# Fitting an antibody to a patchwork of rings and charges

How does a binder cover a greasy surface without stranding the polar groups scattered through it? That is the problem posed by this site on an aminotransferase class I/class II large domain-containing protein from a Dehalococcoidia bacterium. Aromatic rings and a leucine lie among serines and arginines, which need partners if they lose their water.

The target sequence is: MMEKFRIRRKIVHEGLNSIEGIDCRLPLGAFYAFPNISGTGLTSSEFAGKAFDEYGVALLSGTAFGKYGDNYIRISFANSEDNLSLAIDRLSKMIKDLH

The binder is an antibody Fv, which starts as: VH: QVQLQQSGPGLVKPSGTLSLTCAVSGASITELPAWSWVRQSPGRGLEWIGGIADGGDPAYSPSLKSRVTMSVDQPKNQFSLHLTSVTAADTAVYYCARFGLGLDYWGQGTLVTVSS VL: DIQLTQSPSSLSVSVGDRVTITCRASQAIYYELAWYQQKPGKAPKLLLYAASFLQSGVPSRFSGSGSGTDFTLTISSLQPEDFATYYCQHSYRGIFFGGGTKVEIK

Structure prediction before any mutation:
């Protein structure tokens, strides 16, 4: 159980940090990540909306926490390794497509 | 194994300041996710008061924004709530909680009564 | 502000019943909705997040559905420990709770 979550954490953490404009700290003791997406040029709402509407990736915005939260999104590890890898690939494509 | 332990007085005089502290164990308060205060009363139900995420300014409920401050004590791994100019309407059970994908860890709750 | 309206405000039900609780947002909140269970004298307990994702340790008889404005919590077969008050909560452009639904023994 916990080893599968450590593997999923590694996939998400390394995958998110490979995307230009995204900086994700290693999530400790939780089944989710809060990557900083400010380097992408998108606000949290724009990022979350575009990911869902155009790339089929469900994630949560950081807008609940005011201006600071506009720099972050919230992503769950509660998914298969294959689906997490697919989500990372889709987000990478999304960022590449931004210009 | 994340635990949130609340402390602070349960009785506050009208026009005074409500002050509560939440001690966190099993996680570092400087790491995401965000740290929040929520209160609950019979008349208003559950009400989010505010939250602090790593390195940012706090966000506060619009209805309480003028009277509330939150702060972090990194060395003690604690965060605190201050609500000024209290009235009987501020009588409630106050909870600290961690906000990740939802409010996944909660303190034990503190009944704060505003009474002369 | 985006308000949440829960219905019904209370239910009288029996063990084994299928329970359905609804939560309606005044504006679209996509999937940014969570569900909580609260028993008297206790803090709320997170059941579901992102409308339909089950929190670790929550029994599979709990499920959630919906997106946009209309959301549903379902308990497929009510157990004795499920008598409690249930709250929805959104986290889109703020954090707000529904008014709660009290699930009581018939």
């Amino acid at each position: 159980m916990m080893e599968k979550f450590r593997i999923r954490r590694k996939i998400v953490h390394e995958g998110l940090n490979s995307i230009e404009g995204i900086d994700c700290r290693l999530p400790l003791g939780a089944f989710y990540a809060f990557p900083n997406i400010s380097g992408t040029g998108l606000t949290s709402s724009e990022f979350a909306g575009k990911a869902f509407d155009e790339y089929g990736v469900a994630l949560l915005s950081g807008t609940a926490f005011g201006k600071y939260g506009d720099n972050y999104i919230r992503i769950s590890f509660a998914n298969s390794e294959d689906n997490l890898s697919l989500a990372i690939d889709r987000l990478s494509k999304m960022i590449k497509d931004l210009h | 194994q994340v635990q949130l332990q609340q402390s602070g007085p349960g009785l506050v005089k009208p026009s005074g300041t409500l002050s509560l502290t939440c001690a966190v164990s099993g996680a570092s308060i400087t790491e995401l996710p965000a740290w929040s205060w929520v209160r609950q009363s019979p008349g208003r139900g559950l009400e989010w008061i505010g939250g602090i995420a790593d390195g940012g300014d706090p966000a506060y409920s619009p209805s309480l924004k003028s009277r509330v401050t939150m702060s972090v004590d990194q060395p003690k791994n604690q965060f605190s709530l201050h609500l000024t100019s209290v009235t009987a309407a501020d009588t409630a059970v106050y909870y600290c909680a961690r906000f990740g994908l939802g409010l996944d860890y909660w303190g034990q709750g503190t009944l704060v009564t505003v009474s002369s | 502000d985006i308000q949440l309206t829960q219905s019904p405000s209370s239910l009288s039900v029996s063990v084994g019943d299928r329970v359905t609780i609804t939560c309606r947002a005044s504006q679209a909140i996509y999937y940014e909705l969570a569900w909580y269970q609260q028993k008297p004298g206790k803090a709320p307990k997170l059941l579901l997040y992102a409308a339909s994702f089950l929190q670790s340790g929550v029994p599979s008889r709990f499920s959630g559905s919906g997106s946009g404005t209309d959301f549903t919590l379902t308990i497929s077969s009510l157990q004795p420990e499920d008598f409690a008050t249930y709250y929805c909560q959104h986290s889109y452009r703020g954090i707000f709770f529904g008014g709660g639904t009290k699930v009581e023994i018939k």

Residues are numbered sequentially along each chain, not by an antibody convention. None of these binders has been made or tested; structures and outcomes alike are computed. Each design mutates the baseline, the best binder so far, and its mutations are discarded unless it becomes the new baseline.

## Around target L60 and R74

Could heavy-chain G51D and light-chain A50L give the binder a tighter hold? G51, in CDR-H2, has no steady target contact, while A50, in CDR-L2, rests against target L60.

Prediction: No, a far looser hold. The binder finds no reliable placement. Both mutations add bulk where there may be little room.

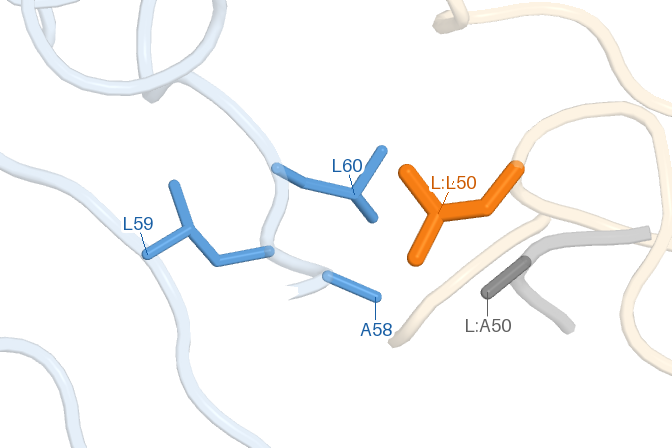
Light-chain A50L near target A58, L59 and L60, with the old side chain gray, the new one orange and target residues blue. In every panel, a dashed line is a polar contact in that particular model; the text goes by what most predictions agree on, which may be fewer bonds.

Is the binder improved by heavy-chain G100D and light-chain E32S? The backbone of G100, in CDR-H3, hydrogen-bonds to target R74. E32, in CDR-L1, forms a salt bridge with that arginine, touches target L60 and hydrogen-bonds to target S61.

Prediction: It appears not; binding worsens sharply, and the complex becomes uncertain. Serine cannot supply the salt bridge, and an aspartate elsewhere is apparently no substitute.

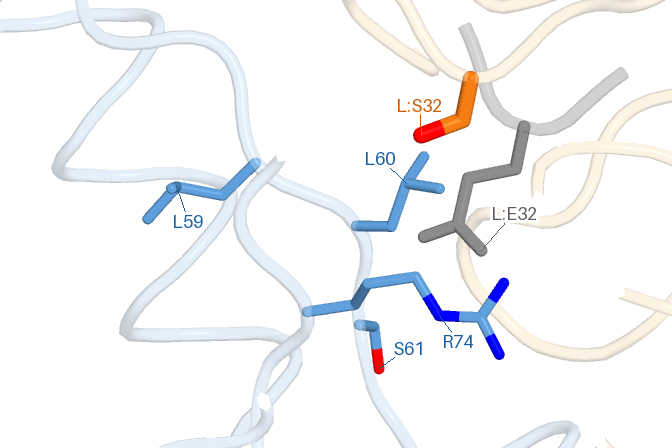
Light-chain E32S beside target L60, S61 and R74.

Is binding lower or higher after heavy-chain L32I and L101Y? L32, in CDR-H1, meets target F34 and Y72. L101, in CDR-H3, nestles among target Y32, L60, R74 and S76.

Prediction: Much lower, with no dependable binding geometry. Tyrosine may overfill the space leucine occupies, though isoleucine's different branching could also matter.

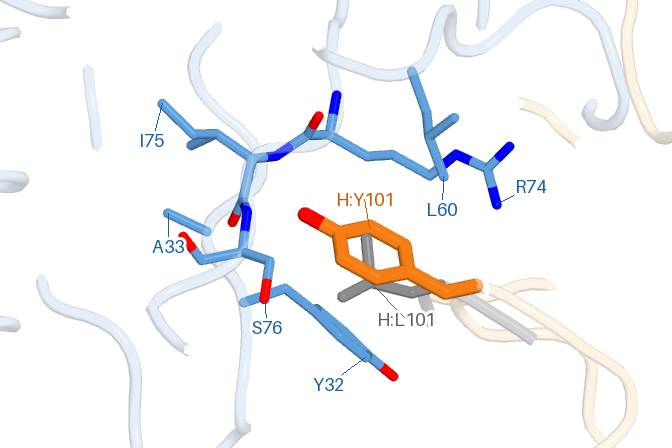
Heavy-chain L101Y among target Y32, L60, R74 and S76.

## CDR-H2 and the CDR3 loops

Is a variant with heavy-chain D57R and G100A going to bind worse? D57, in CDR-H2, makes no lasting contact, and G100 offers its backbone to target R74.

Prediction: No, better, and this becomes the baseline. R57 lies against target Y68, while A100 keeps the backbone bond and reaches target Y32. Heavy-chain D54 loses its salt bridge to target R25 and its backbone bond to Y68. Added packing against the tyrosines plausibly outweighs that, but neither mutation can take sole credit.

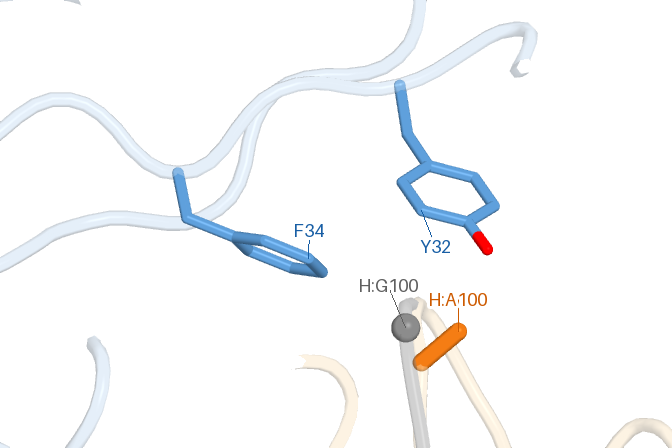
Heavy-chain G100A near target Y32 and F34.

What's the likely effect of light-chain Y92W and R93K, both in CDR-L3? Y92 touches target S45. R93 hydrogen-bonds to S45 and, through its backbone, to target T63.

Prediction: Likely a gain in binding, and both mutations join the baseline. W92 spans target S45 and S61, while K93 keeps only the backbone bond. The broader ring may cover enough surface to repay the lost hydrogen bond, although the two effects are not separated.

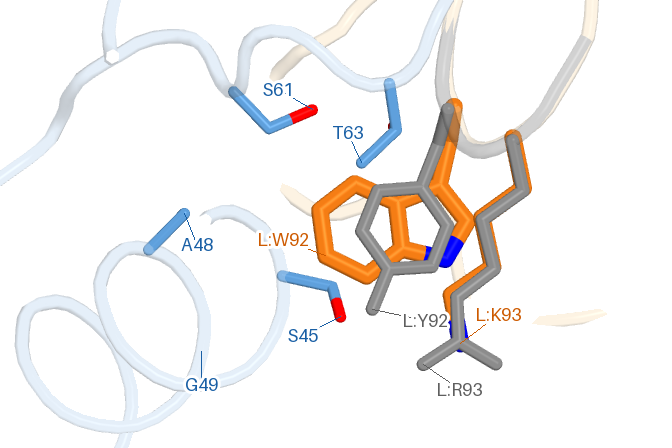
Light-chain Y92W and R93K near target S45, S61 and T63.

Are heavy-chain G51L and G102Y bad news for binding? G51 now just grazes target F65, and G102, in CDR-H3, only brushes target R74.

Prediction: Yes, very bad news. The binder has no clear position on the target. These glycines may provide clearance or backbone shapes that large residues cannot.

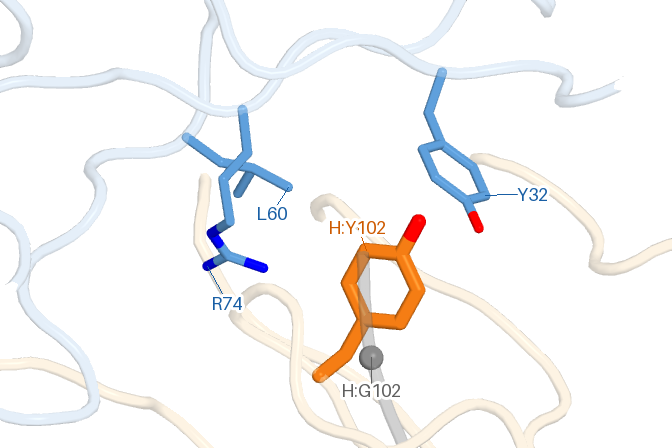
Heavy-chain G102Y, laid onto the earlier design's pose, near target Y32, L60 and R74.

Could heavy-chain A53N and R57L tighten the hold? Both sit in CDR-H2, A53 against target F65 and Y68, and R57 against Y68.

Prediction: No, the hold is much looser, and the docking is unresolved. Asparagine may bring an unpartnered amide up to the rings, while leucine gives up arginine's reach.

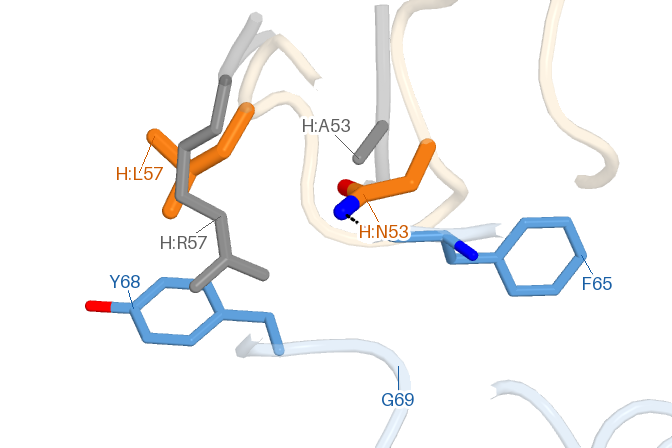
Heavy-chain A53N and R57L beside target F65 and Y68.

## The surroundings of target F65 and the outer edges

Is the binder improved by heavy-chain A34P? This CDR-H1 alanine touches target F65.

Prediction: It appears not; binding falls steeply. Proline still meets F65, but heavy-chain A53 loses target F65 and Y68, and heavy-chain F99 loses target A64. Proline's constrained backbone probably displaces its neighbors.

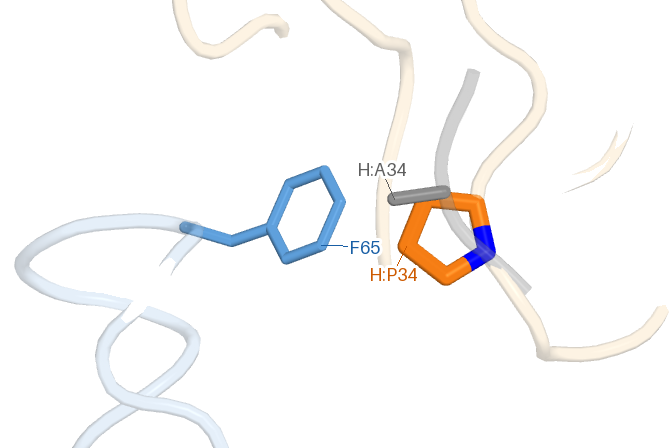
Heavy-chain A34P next to target F65.

Is binding lower or higher after heavy-chain E31D? This CDR-H1 glutamate has no regular partner on the target.

Prediction: Lower. Aspartate finds no partner either, and heavy-chain A53 slips off target Y68. The contacts do not show why a shorter acid should have that effect.

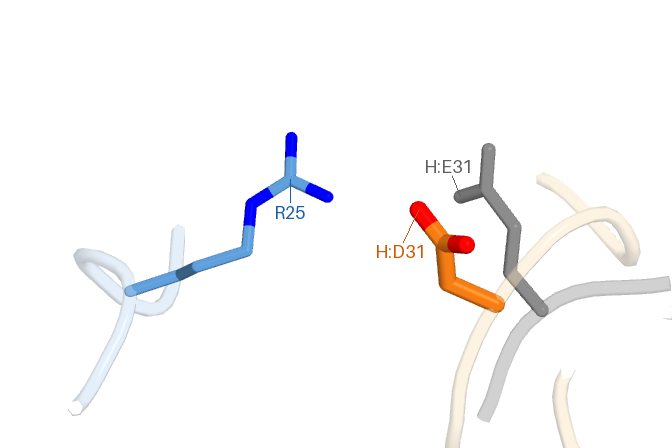
Heavy-chain E31D near target R25.

Will a variant with heavy-chain A59M and light-chain W92T bind worse? A59, in CDR-H2, borders target F65, and W92 covers target S45 and S61.

Prediction: Yes, far worse, with no trustworthy arrangement of the complex. Methionine could crowd F65, and threonine offers little of tryptophan's surface.

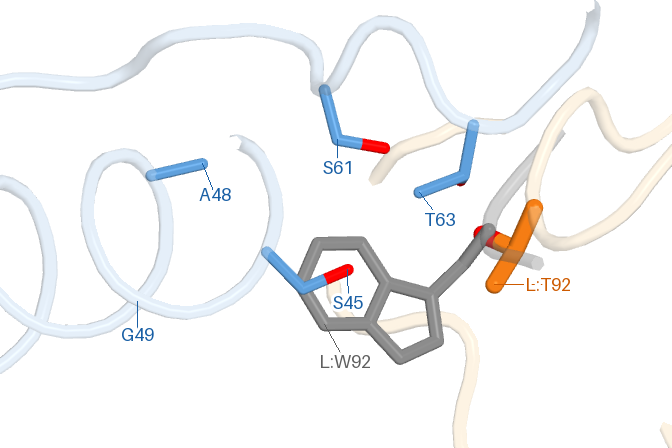
Light-chain W92T near target S45, A48 and S61.

What's the likely effect of heavy-chain S36I and light-chain Y49F? S36, in CDR-H1, skims target F65. Y49, a framework residue, touches and hydrogen-bonds to target S76.

Prediction: Likely a large loss. I36 now contacts F65 and F49 stays against S76, but the hydrogen bond disappears, as does heavy-chain A53's contact with target Y68. The missing hydroxyl, crowding by isoleucine, or both could be responsible.

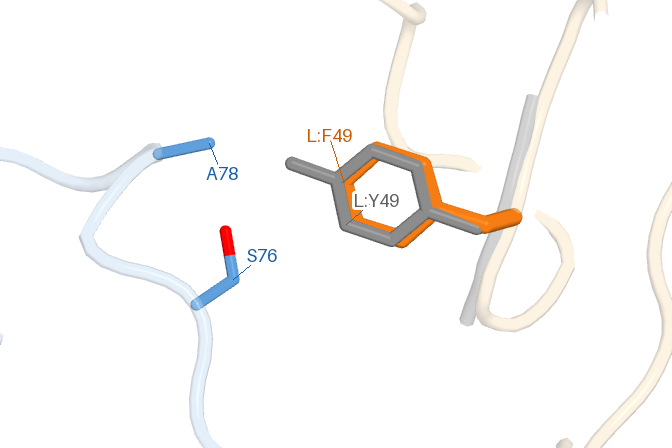
Light-chain Y49F beside target S76 and A78.

## CDR-L1 and the CDR3 loops

Is light-chain Y30M bad news for binding? This CDR-L1 tyrosine lies along a target helix, at G49 and F52.

Prediction: Yes, seriously bad news. Methionine touches the same residues, yet heavy-chain L32 loses target Y72 and heavy-chain A53 loses target F65. Tyrosine may help set the angle of the whole binder in a way a flexible chain cannot.

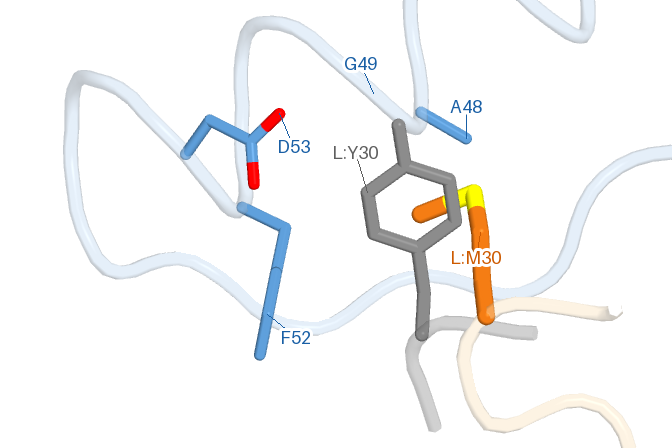
Light-chain Y30M against target G49, F52 and D53.

Could heavy-chain P33I and light-chain K93Y give a tighter hold? P33, in CDR-H1, sits against target Y32 and F34, and K93 bonds through its backbone to target T63.

Prediction: No, a much looser one. Y93 keeps that bond, leans on T63 and adds a hydrogen bond to target S45. However, I33 loses target Y32, and light-chain I95 loses target F65. The lost aromatic contacts may matter more than the gains at the edge.

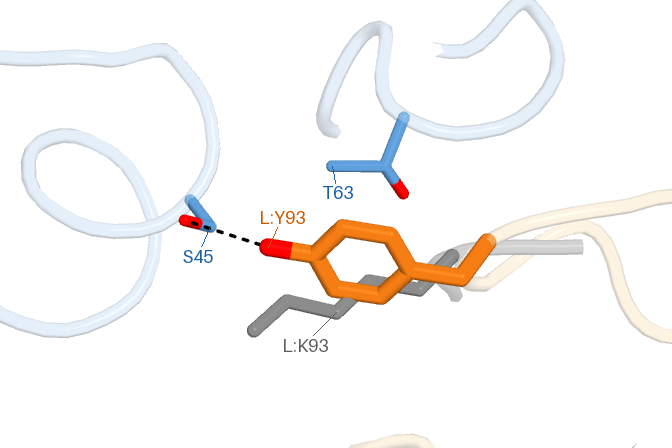
Light-chain K93Y beside target S45 and T63.

Is the binder improved by heavy-chain L101M and light-chain E32Y? L101 fills the space among target Y32, L60, R74 and S76, with a backbone bond to R74. E32 pairs with target R74 and S61.

Prediction: It appears not; binding deteriorates badly, and no convincing complex emerges. Tyrosine, like serine earlier, removes the charge facing R74. That is a plausible cause, though methionine may also fit poorly.

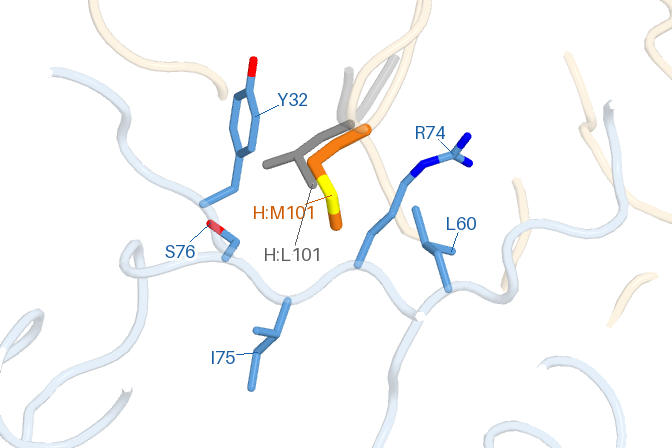
Heavy-chain L101M among target Y32, L60, R74 and S76.

Is binding lower or higher after heavy-chain F99L and light-chain Y30F? F99, in CDR-H3, contacts target A64, F65 and R74, while Y30 contacts target G49 and F52.

Prediction: Far lower. L99 retains only F65, F30 merely skirts target D53, and heavy-chain L101 loses its backbone bond to R74. Heavy-chain D54 regains its salt bridge to target R25, without rescuing the design. Both the ring at 99 and the hydroxyl at 30 may help seat the binder.

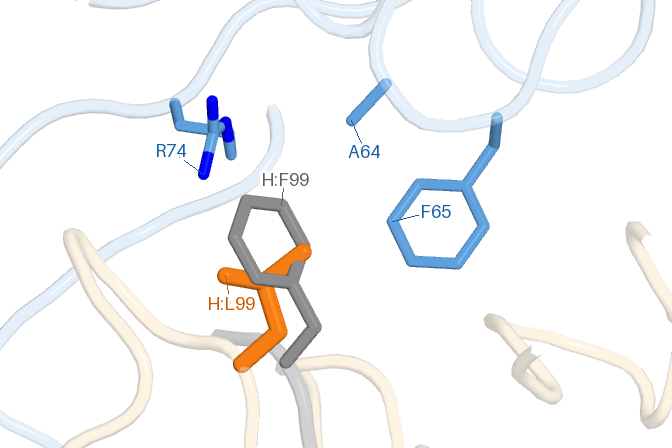
Heavy-chain F99L near target A64, F65 and R74.

Will a variant with heavy-chain F99L and L101F bind worse? These neighbors both touch target R74, with F99 extending toward target F65 and L101 toward target Y32 and L60.

Prediction: Yes, much worse; where the binder sits becomes unclear. Swapping them preserves the loop's composition, which suggests that shape at each position matters more than overall greasiness.

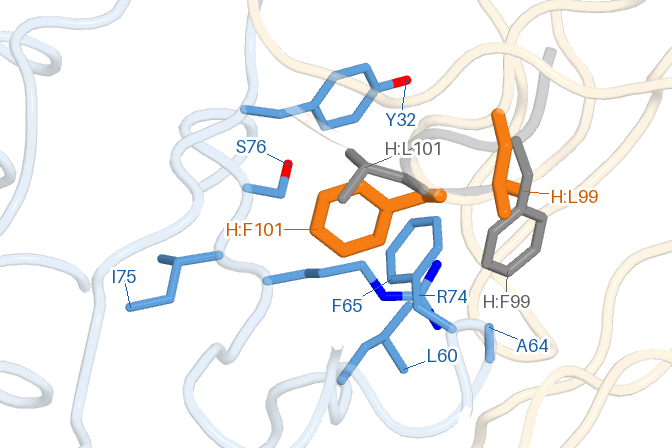
Heavy-chain L101F and F99L around target Y32, L60, F65 and R74.

## The flank between target F52 and L60

What's the likely effect of light-chain Y31I? This CDR-L1 tyrosine rests on target F52 and A58.

Prediction: Likely a gain, making this the new baseline. I31 contacts target L60 instead, light-chain Y30 reaches target D53, and heavy-chain A59 picks up target Y68. A compact, branched side chain probably suits the leucine and lets the neighboring tyrosine settle against the helix.

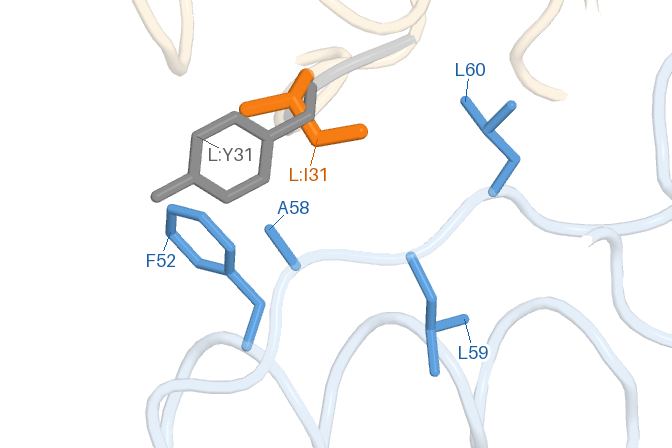
Light-chain Y31I near target F52, A58 and L60.

Are heavy-chain R57L and light-chain A50N bad news for binding? R57 lies against target Y68, and A50 against target L60.

Prediction: Yes, very bad news, with no credible placement left. Asparagine may be too large and polar beside L60, though R57L also featured in an earlier steep loss and could be the cause.

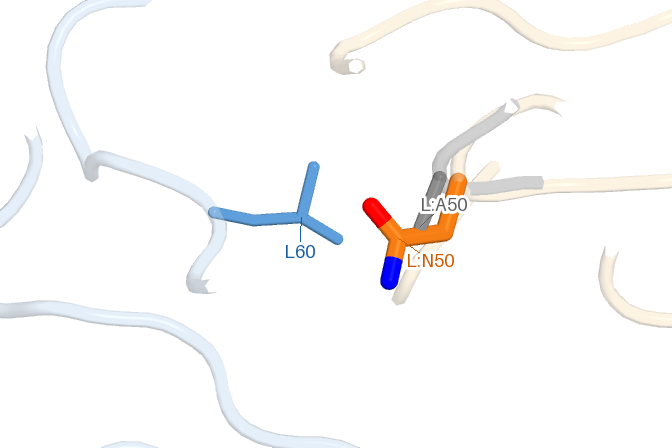
Light-chain A50N beside target L60.

## What this target wants

The best design carries heavy-chain D57R and G100A with light-chain Y31I, Y92W and R93K. It is predicted to bind far better than the start, with a confidently modelled interface.

Its sequence is: VH: QVQLQQSGPGLVKPSGTLSLTCAVSGASITELPAWSWVRQSPGRGLEWIGGIADGGRPAYSPSLKSRVTMSVDQPKNQFSLHLTSVTAADTAVYYCARFALGLDYWGQGTLVTVSS VL: DIQLTQSPSSLSVSVGDRVTITCRASQAIYIELAWYQQKPGKAPKLLLYAASFLQSGVPSRFSGSGSGTDFTLTISSLQPEDFATYYCQHSWKGIFFGGGTKVEIK

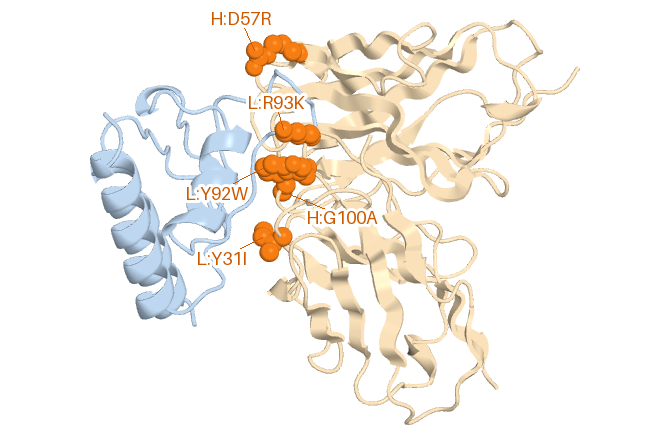
The final complex, with the target pale blue, the binder pale orange and side chains that differ from the start as orange spheres.

At the center, the predictions favor surrounding target R74 with an acid at light-chain 32, a hydroxyl at light-chain 91 and backbone hydrogen bonds from heavy-chain A100 and L101. They favor phenylalanine at heavy-chain 99, leucine at 101, and light-chain Y49's hydroxyl facing target S76.

Against the target's rings, they favor small residues: heavy-chain A34, A53 and A59 around F65, and heavy-chain P33 and A100 at Y32. Heavy-chain R57 adds reach toward target Y68. On the light-chain side, they favor compact nonpolar I31 and A50 against target L60, Y30 along the helix, and broad W92 over target S45 and S61.

They argue against proline at heavy-chain 34, shortening heavy-chain E31 and methionine at light-chain 30, each tried alone. Enlarging heavy-chain G51 or G102, putting a ring at heavy-chain 101 and removing light-chain E32's charge also look risky, but that evidence comes only from paired mutations.